Scientist: This site on shikimate kinase from Bacillales mixes hydrophobic side chains with acidic and basic ones. How can a nanobody cover the oily patches without burying charges that have no partner?

The target sequence is: MLDKPIVLIGFMGTGKSTVCRLLAERLGWSWKDTDEEIERREGRSIPDIFAESGEPAFRAIETQVLADLLDTPKIVLATGGGAVLAEANRQAMLEKGYVVALKAEREQIVSRVRNDPNRPLLQGDVEGNVARLLAARQNAYDFAHLTVDTTRLSAEAVVERIAAARLEAAGNAP

The starting nanobody is: EVQLVESGGGLVQAGGSLRLSCVASGIDIGGLDMAWYRQPPGNERDWVATINFEFIAYADSVKGRFTVSRDNAKNTLYLQMNSLEPEDTATYYCWDYDNNIWGQGTLVTVSS

Predicted structure:
């Protein structure tokens, strides 16, 4: 339990990457972003994986990379927002890790997504598209062991809440 | 209940064009991870194109000839197919990744 991976899930724009790095620093652990690790192992961007090998190949790679990382003790993982949609991924996360969902209010997500130069959105109505995707995924992260609403919390406060909740869960683990 | 219904298939000569539609009900598809697949006669289902919140991707065999798009007002996913070749003959399906729901398919036959 104390060495189990901590797995951050949640919609884009909820602060997973920042919290991931700070939590790993707080614990003296390593950290990885699963999408970055996929790209590193494949030597290709995710859009190129889709184009060259297809969506089914990407989903298989995603599941395998996640499984490998979950076997790593003392690691904090930030995951892609869609990784949780595969049942095999959810089961692996729950079995091998401590799963923490980060949430934020829609307006904050829209602001962060709009201002992120590394997430070019498809053409059209950014606010509308974020609202639709968030609604479609409103319950996708509910399986987590812990949910933290980050809207009015600093990244440091989020980290401390996760650290405290994890220790409490370790005391109750079978 | 989520449903996807494809239409627009038919018989077309090589070099021709078709536009397929996938009308969704029970879910708003704007921004979702949606895809087109095709199943040639007697073969496995092959990935054709994906459109999601962040990017659009195409299989190499259709790149430059096919365009995926969506119309949120009509809750419809489109596949514009140009410069069709006999190898494009297949039943075309749309797919909603979030719900793992497939449409019934629409047949495209490209004659030489």
């Amino acid at each position: 339990m104390l060495d189990k991976p901590i797995v951050l899930i949640g919609f884009m724009g909820t602060g997973k990457s920042t919290v991931c790095r700070l939590l790993a620093e707080r614990l003296g652990w390593s950290w990885k972003d699963t999408d970055e690790e996929i790209e590193r192992r494949e030597g290709r961007s995710i859009p190129d994986i889709f184009a060259e090998s297809g969506e089914p190949a990407f989903r298989a790679i995603e599941t395998q990379v996640l499984a490998d990382l979950l076997d790593t003790p003392k690691i904090v993982l930030a995951t892609g927002g869609g990784a949780v949609l595969a049942e095999a991924n959810r089961q692996a996360m729950l079995e091998k890790g401590y799963v923490v969902a980060l949430k934020a209010e829609r307006e904050q997500i829209v602001s962060r997504v709009r201002n992120d130069p590394n997430r070019p959105l498809l053409q059209g109505d950014v606010e509308g598209n974020v609202a639709r995707l968030l609604a479609a995924r409103q319950n996708a992260y509910d399986f987590a062991h812990l949910t933290v609403d980050t809207t009015r919390l600093s990244a440091e406060a989020v980290v401390e809440r996760i650290a405290a909740a994890r220790l409490e869960a370790a005391g109750n683990a079978p | 209940e989520v449903q996807l219904v494809e239409s627009g298939g038919g018989l077309v000569q090589a070099g021709g064009s078709l536009r397929l539609s996938c009308v969704a009900s029970g879910i708003d598809i704007g921004g979702l991870d949606m895809a087109w697949y095709r199943q040639p006669p007697g073969n496995e289902r092959d990935w054709v194109a994906t459109i999601n919140f962040e990017f659009i991707a195409y299989a190499d065999s259709v790149k430059g000839r096919f365009t995926v798009s969506r119309d949120n007002a009509k809750n419809t996913l489109y596949l514009q197919m140009n410069s069709l070749e006999p190898e494009d003959t297949a039943t075309y399906y749309c797919w909603d990744y979030d719900n793992n729901i497939w449409g019934q398919g629409t047949l495209v036959t490209v004659s030489s």

Colleague: We can follow that through mutants, each compared with the working design, the best so far. All structures and outcomes are computed, with no confirmation by experiment. Numbering is sequential along each chain, not an antibody scheme.

Scientist: What happens with the binder replacements F53Y and A57V?

Colleague: Predicted binding is weaker. In CDR2, F53 nestles among target M12, V113, N129, V130 and L133, while A57 meets target F50. The mutant cannot be placed reliably, so a poorly tolerated hydroxyl or crowding by valine is only a guess.

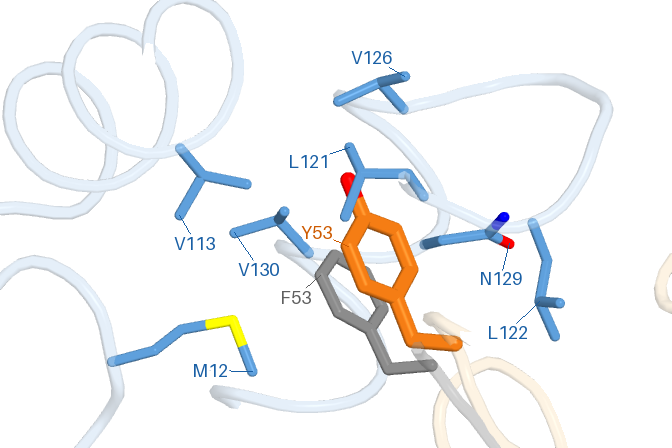
F53Y is overlaid on the earlier pose near target M12, V113 and V130, with the old side chain gray, the new one orange and target residues blue. Each close-up shows one of several predicted models, with close polar atoms joined by dashes; the text counts only contacts that most of the models share.

Scientist: And G31Y, L32I, F55A and Y97F?

Colleague: They are expected to hurt, and the new arrangement is uncertain. Originally, binder G31 and L32 lie by target L133, F55 covers target I46, P47 and F50, and Y97 rests on target R59 and L85 while hydrogen-bonding to the G82 backbone. Removing the F55 ring or the Y97 hydroxyl could be costly.

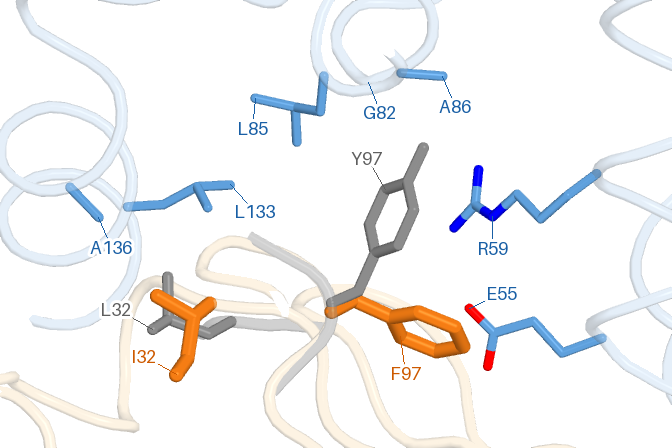
Y97F and L32I are superimposed on the earlier pose, with target R59, G82, L85 and L133.

Scientist: What about I51Y with W95Y?

Colleague: Modelled binding weakens. I51 in CDR2 has no consistent target contact, and W95 in CDR3 leans on target E55. With no dependable structure for the mutant, the contacts leave the loss unexplained.

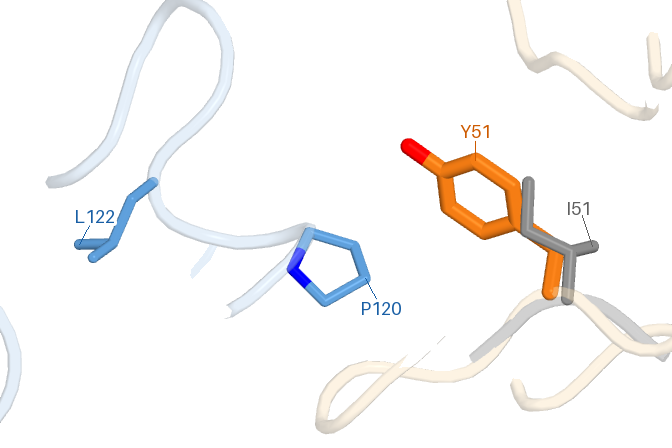
I51Y is shown with target P120 and L122.

Scientist: How do Y58N and A59Y fare?

Colleague: Predicted binding is essentially unchanged. Both CDR2 positions graze target A51 before and after, and Y59 also brushes target E52. Binder D60 gains contact with E52 and a backbone hydrogen bond to A51, without evident benefit, so neither replacement is kept.

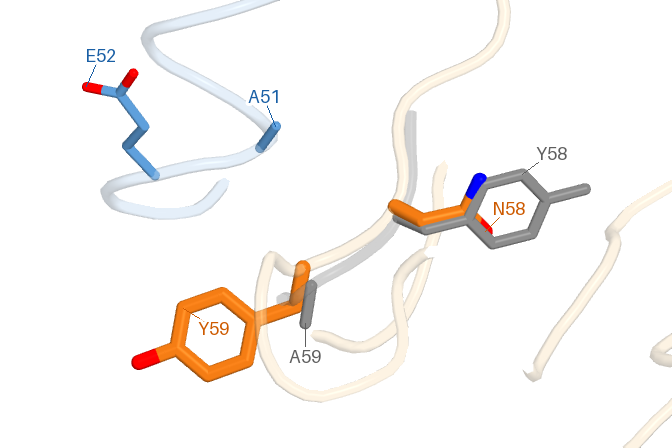
A59Y and Y58N appear beside target A51 and E52.

Scientist: What do N52D and E54I do?

Colleague: The pair is expected to hurt. Binder N52 has no regular partner, but E54 forms a salt bridge with target R119. Isoleucine cannot supply that charge, a possible cause, although the mutant's position is unresolved.

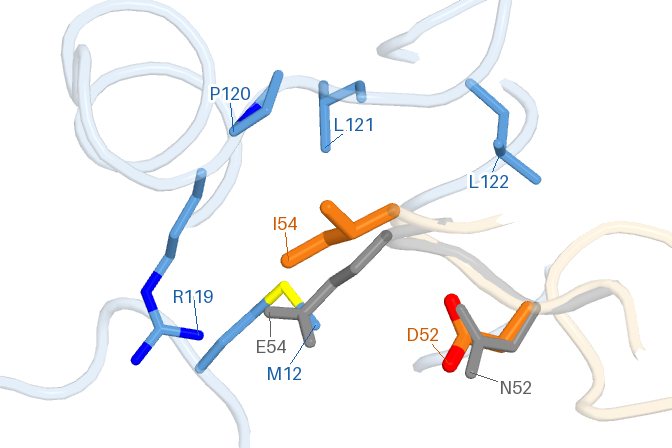
E54I and N52D are laid over the earlier pose near target R119, P120 and L121.

Scientist: And D33Y with W95K?

Colleague: Expected binding stays about level, and the starting sequence remains the working design. Binder D33 pairs with target R59 but sits near the like-charged target E55, which W95 contacts. Losing the bridge might be offset by a friendlier charge near E55, but the new contacts cannot be established.

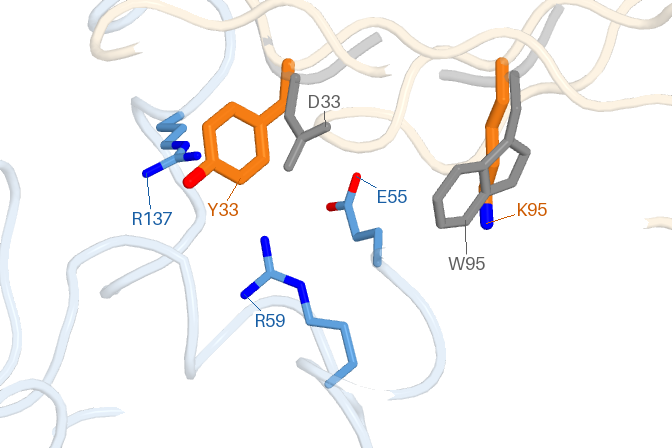
D33Y and W95K are drawn with target E55, R59 and R137.

Scientist: What follows from G30E and Y97W?

Colleague: Weaker predicted binding. G30 in CDR1 skims target N129, R132 and L133, and Y97 bonds to the target G82 backbone. Either new side chain may fit poorly, though there is no trustworthy pose to check.

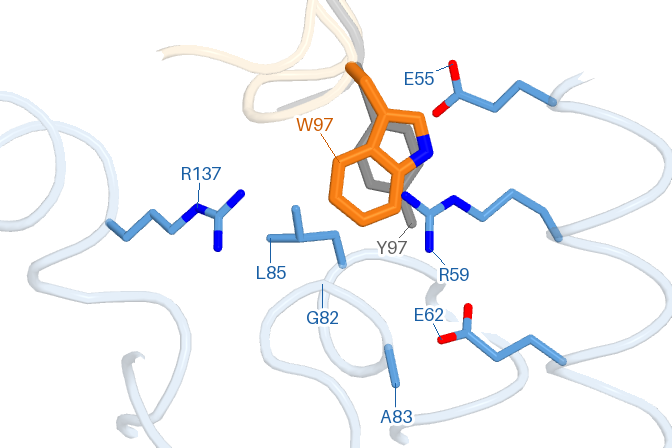
Y97W is shown among target R59, G82, L85 and R137.

Scientist: Suppose we combine G30D, F55Y, I56T and A59F?

Colleague: That is expected to hurt. Of these binder residues, only F55 makes substantial contact, with target I46, P47 and F50. A hydroxyl may suit that nonpolar patch badly, but the mutant's placement is unclear and any of the replacements could contribute.

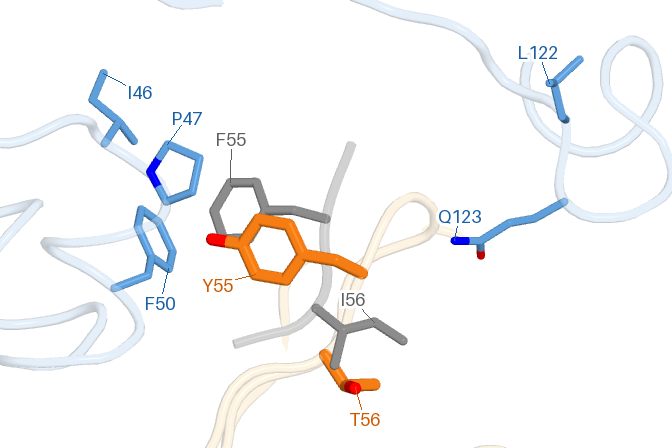
F55Y and I56T appear with target I46, P47, F50 and L122.

Scientist: What about D28N, F53I, Y58N and Y97R?

Colleague: Predicted binding is stronger, and this becomes the working design. Binder I53 keeps phenylalanine's contacts with target M12 and L133, trading the others for packing and a backbone hydrogen bond with target L122. The smaller side chain may let the backbones approach. N28 still touches target R132 without the salt bridge, and N58 remains peripheral.

R97 preserves tyrosine's contacts with target R59, L85 and G82, despite the nearby positive charges of target R59 and R137. Binder D33 loses its bridge to R59, while G30 and D60 gain backbone hydrogen bonds to target R132 and A51, respectively. No single replacement can take the credit.

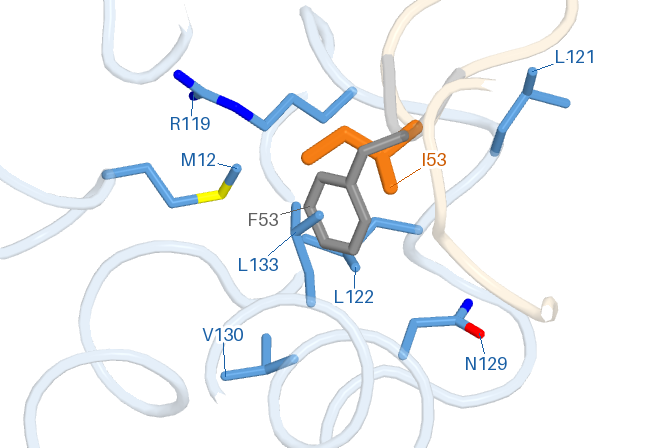
F53I is shown with target M12, L122 and L133.

Scientist: How do L32F and W95Y affect that design?

Colleague: They are expected to help greatly, and both carry forward. In CDR1, L32 contacts target L133 and A136, whereas F32 lies against N129 and R132. W95 only brushes target E55 by now, and Y95 has no lasting contact.

Binder I29 takes over from N28 against R132, D33 regains its bridge to target R59 while nearing E55, and E54 loses its bridge to target R119. The broad ring at 32 may cover the target helix better, but its effect is not isolated.

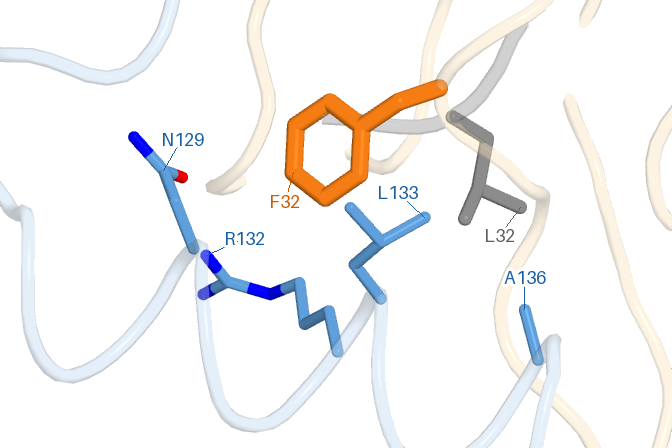
L32F appears beside target N129, R132, L133 and A136.

Scientist: And N52I with A59M?

Colleague: Modelled binding is much weaker. Binder positions 52 and 59 make only glancing contact with target L121 and A51, respectively, both before and after. I29 loses its contact with target R132, which hardly explains so large a drop.

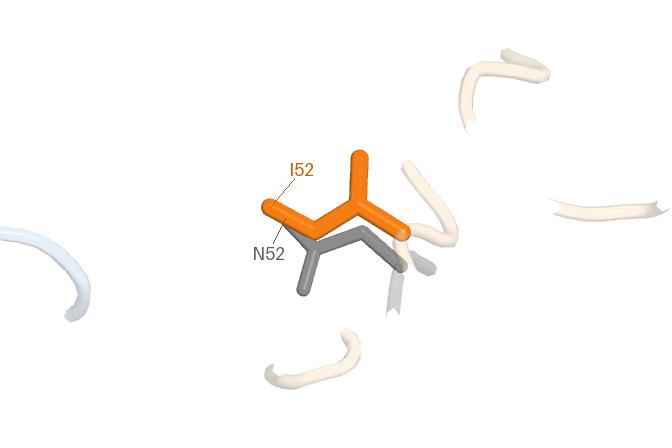
N52I is shown with no target residue close enough to draw.

Scientist: What comes of F55Y and R97K?

Colleague: They are expected to hurt badly, leaving no clear binding geometry. Binder F55 again covers the nonpolar patch, and R97 bonds to the target G82 backbone. Lysine retains the charge but lacks arginine's flat, hydrogen-bonding guanidinium group. That difference, or the added hydroxyl at 55, could matter.

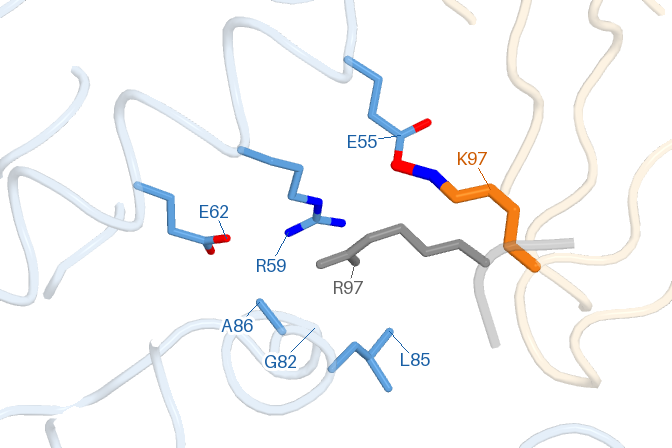
R97K is drawn with target R59, G82 and L85.

Scientist: How about A35N, T50R, I53Y and E54M?

Colleague: Predicted binding falls sharply. Binder A35 and E54 make only marginal contact, but T50 touches target F50 and hydrogen-bonds to target E55, while I53 sits among target M12, R119, L122 and L133. Arginine and tyrosine might overfill those places, though the mutant's contacts are unknown.

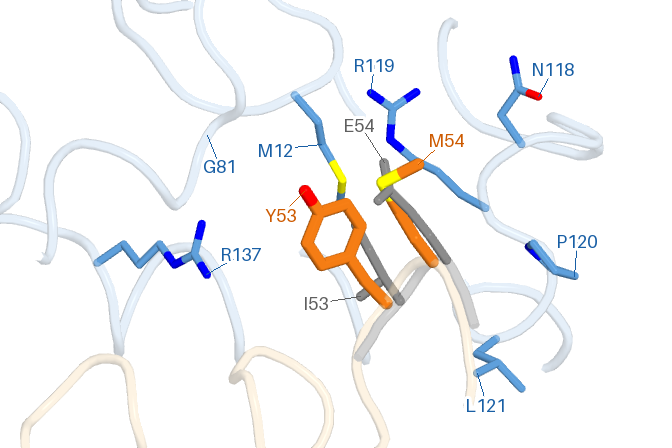
I53Y and E54M are overlaid on the earlier pose near target M12, R119 and L121.

Scientist: And I53F with F55I?

Colleague: This swap is expected to hurt considerably, with no settled pose. Beforehand, binder I53 makes a backbone hydrogen bond with target L121, and F55 spans target I46, P47 and F50. Composition is unchanged, which suggests that shape at each position matters beyond hydrophobicity.

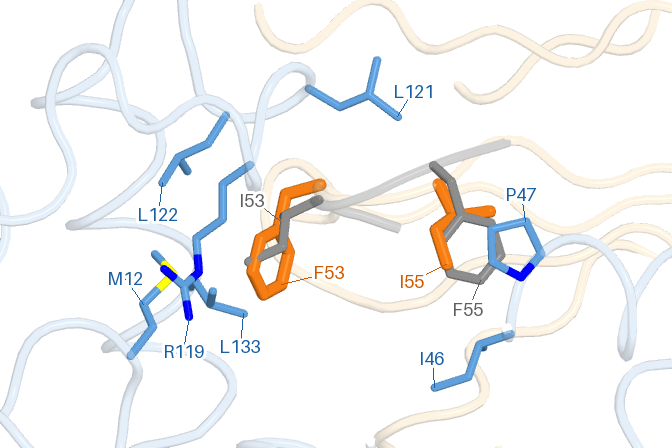
I53F and F55I are superimposed on the earlier pose, with target M12, I46, P47 and L122.

Scientist: What do I51L and R97L give?

Colleague: Far weaker computed binding. Binder I51 scarcely reaches target L121, whereas R97 engages target R59, L85 and G82. A leucine side chain cannot hydrogen-bond to G82, a plausible cost, but the geometry is uncertain and I51L may contribute.

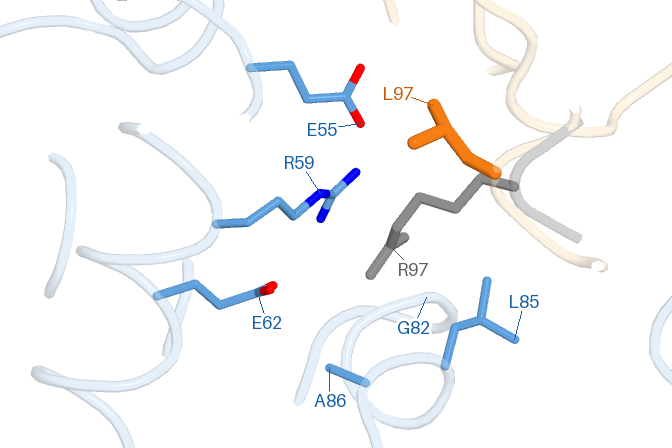
R97L is shown near target R59, G82 and L85.

Scientist: What about N58I and D98E?

Colleague: They are expected to help, and both are kept. Position 58 still only grazes target A51. In CDR3, E98 retains aspartate's salt bridge to target R137 and contacts target L133 in place of A136. Binder F32 shifts from target N129 to A136, N28 replaces I29 against target R132, and I53 gains a backbone bond to target L122. Glutamate's extra reach may permit this adjustment, though the two replacements are not separated.

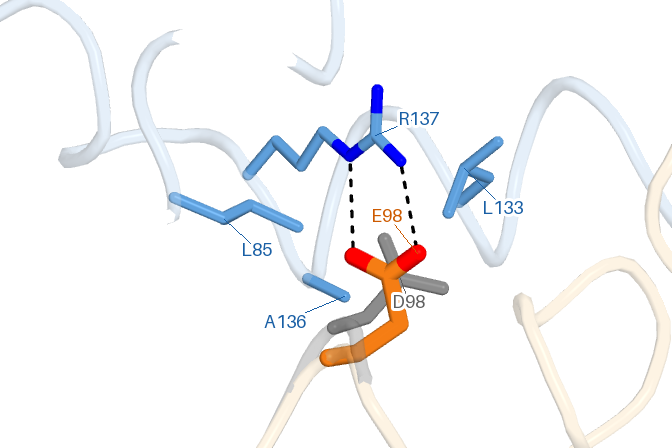
D98E appears with target L85, L133, A136 and R137.

Scientist: Which design is best overall?

Colleague: That last mutant, with far stronger predicted binding than the start. It carries D28N, L32F, F53I, Y58I, W95Y, Y97R and D98E.

Its sequence is: EVQLVESGGGLVQAGGSLRLSCVASGINIGGFDMAWYRQPPGNERDWVATINIEFIAIADSVKGRFTVSRDNAKNTLYLQMNSLEPEDTATYYCYDRENNIWGQGTLVTVSS

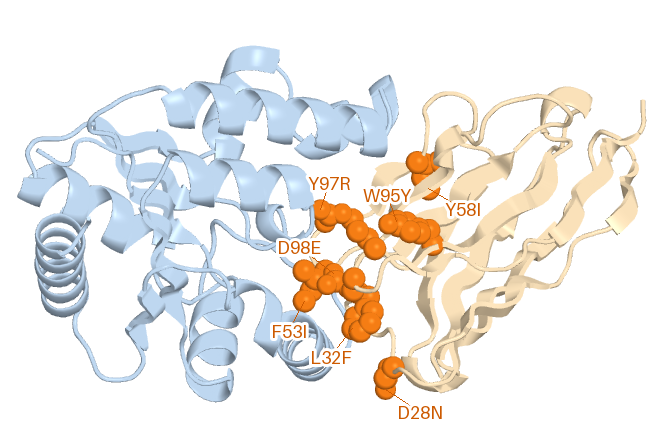
The whole final complex shows the target in pale blue and the binder in pale orange, with side chains that differ from the start as orange spheres.

Scientist: So what does this target want from a binder?

Colleague: The predictions favor well-shaped hydrophobic contacts: binder F32 against target R132, L133 and A136, a compact I53 against target M12 and L133, and F55 over target I46, P47 and F50. Framework aromatics Y37 and W47, never varied, cover the area around target P56.

They also favor polar groups that reach a partner: binder T50 to target E55, R97 to the target G82 backbone, and acidic D33 and E98, both finally paired with target R137. Backbone hydrogen bonds from binder G30, G31, I53 and D60 supplement these.

They disfavor mutants that replace F55, put tyrosine at 53 or restore phenylalanine there, or place phenylalanine, tryptophan, lysine or leucine at 97. Since every mutant combines replacements, these preferences remain inferences.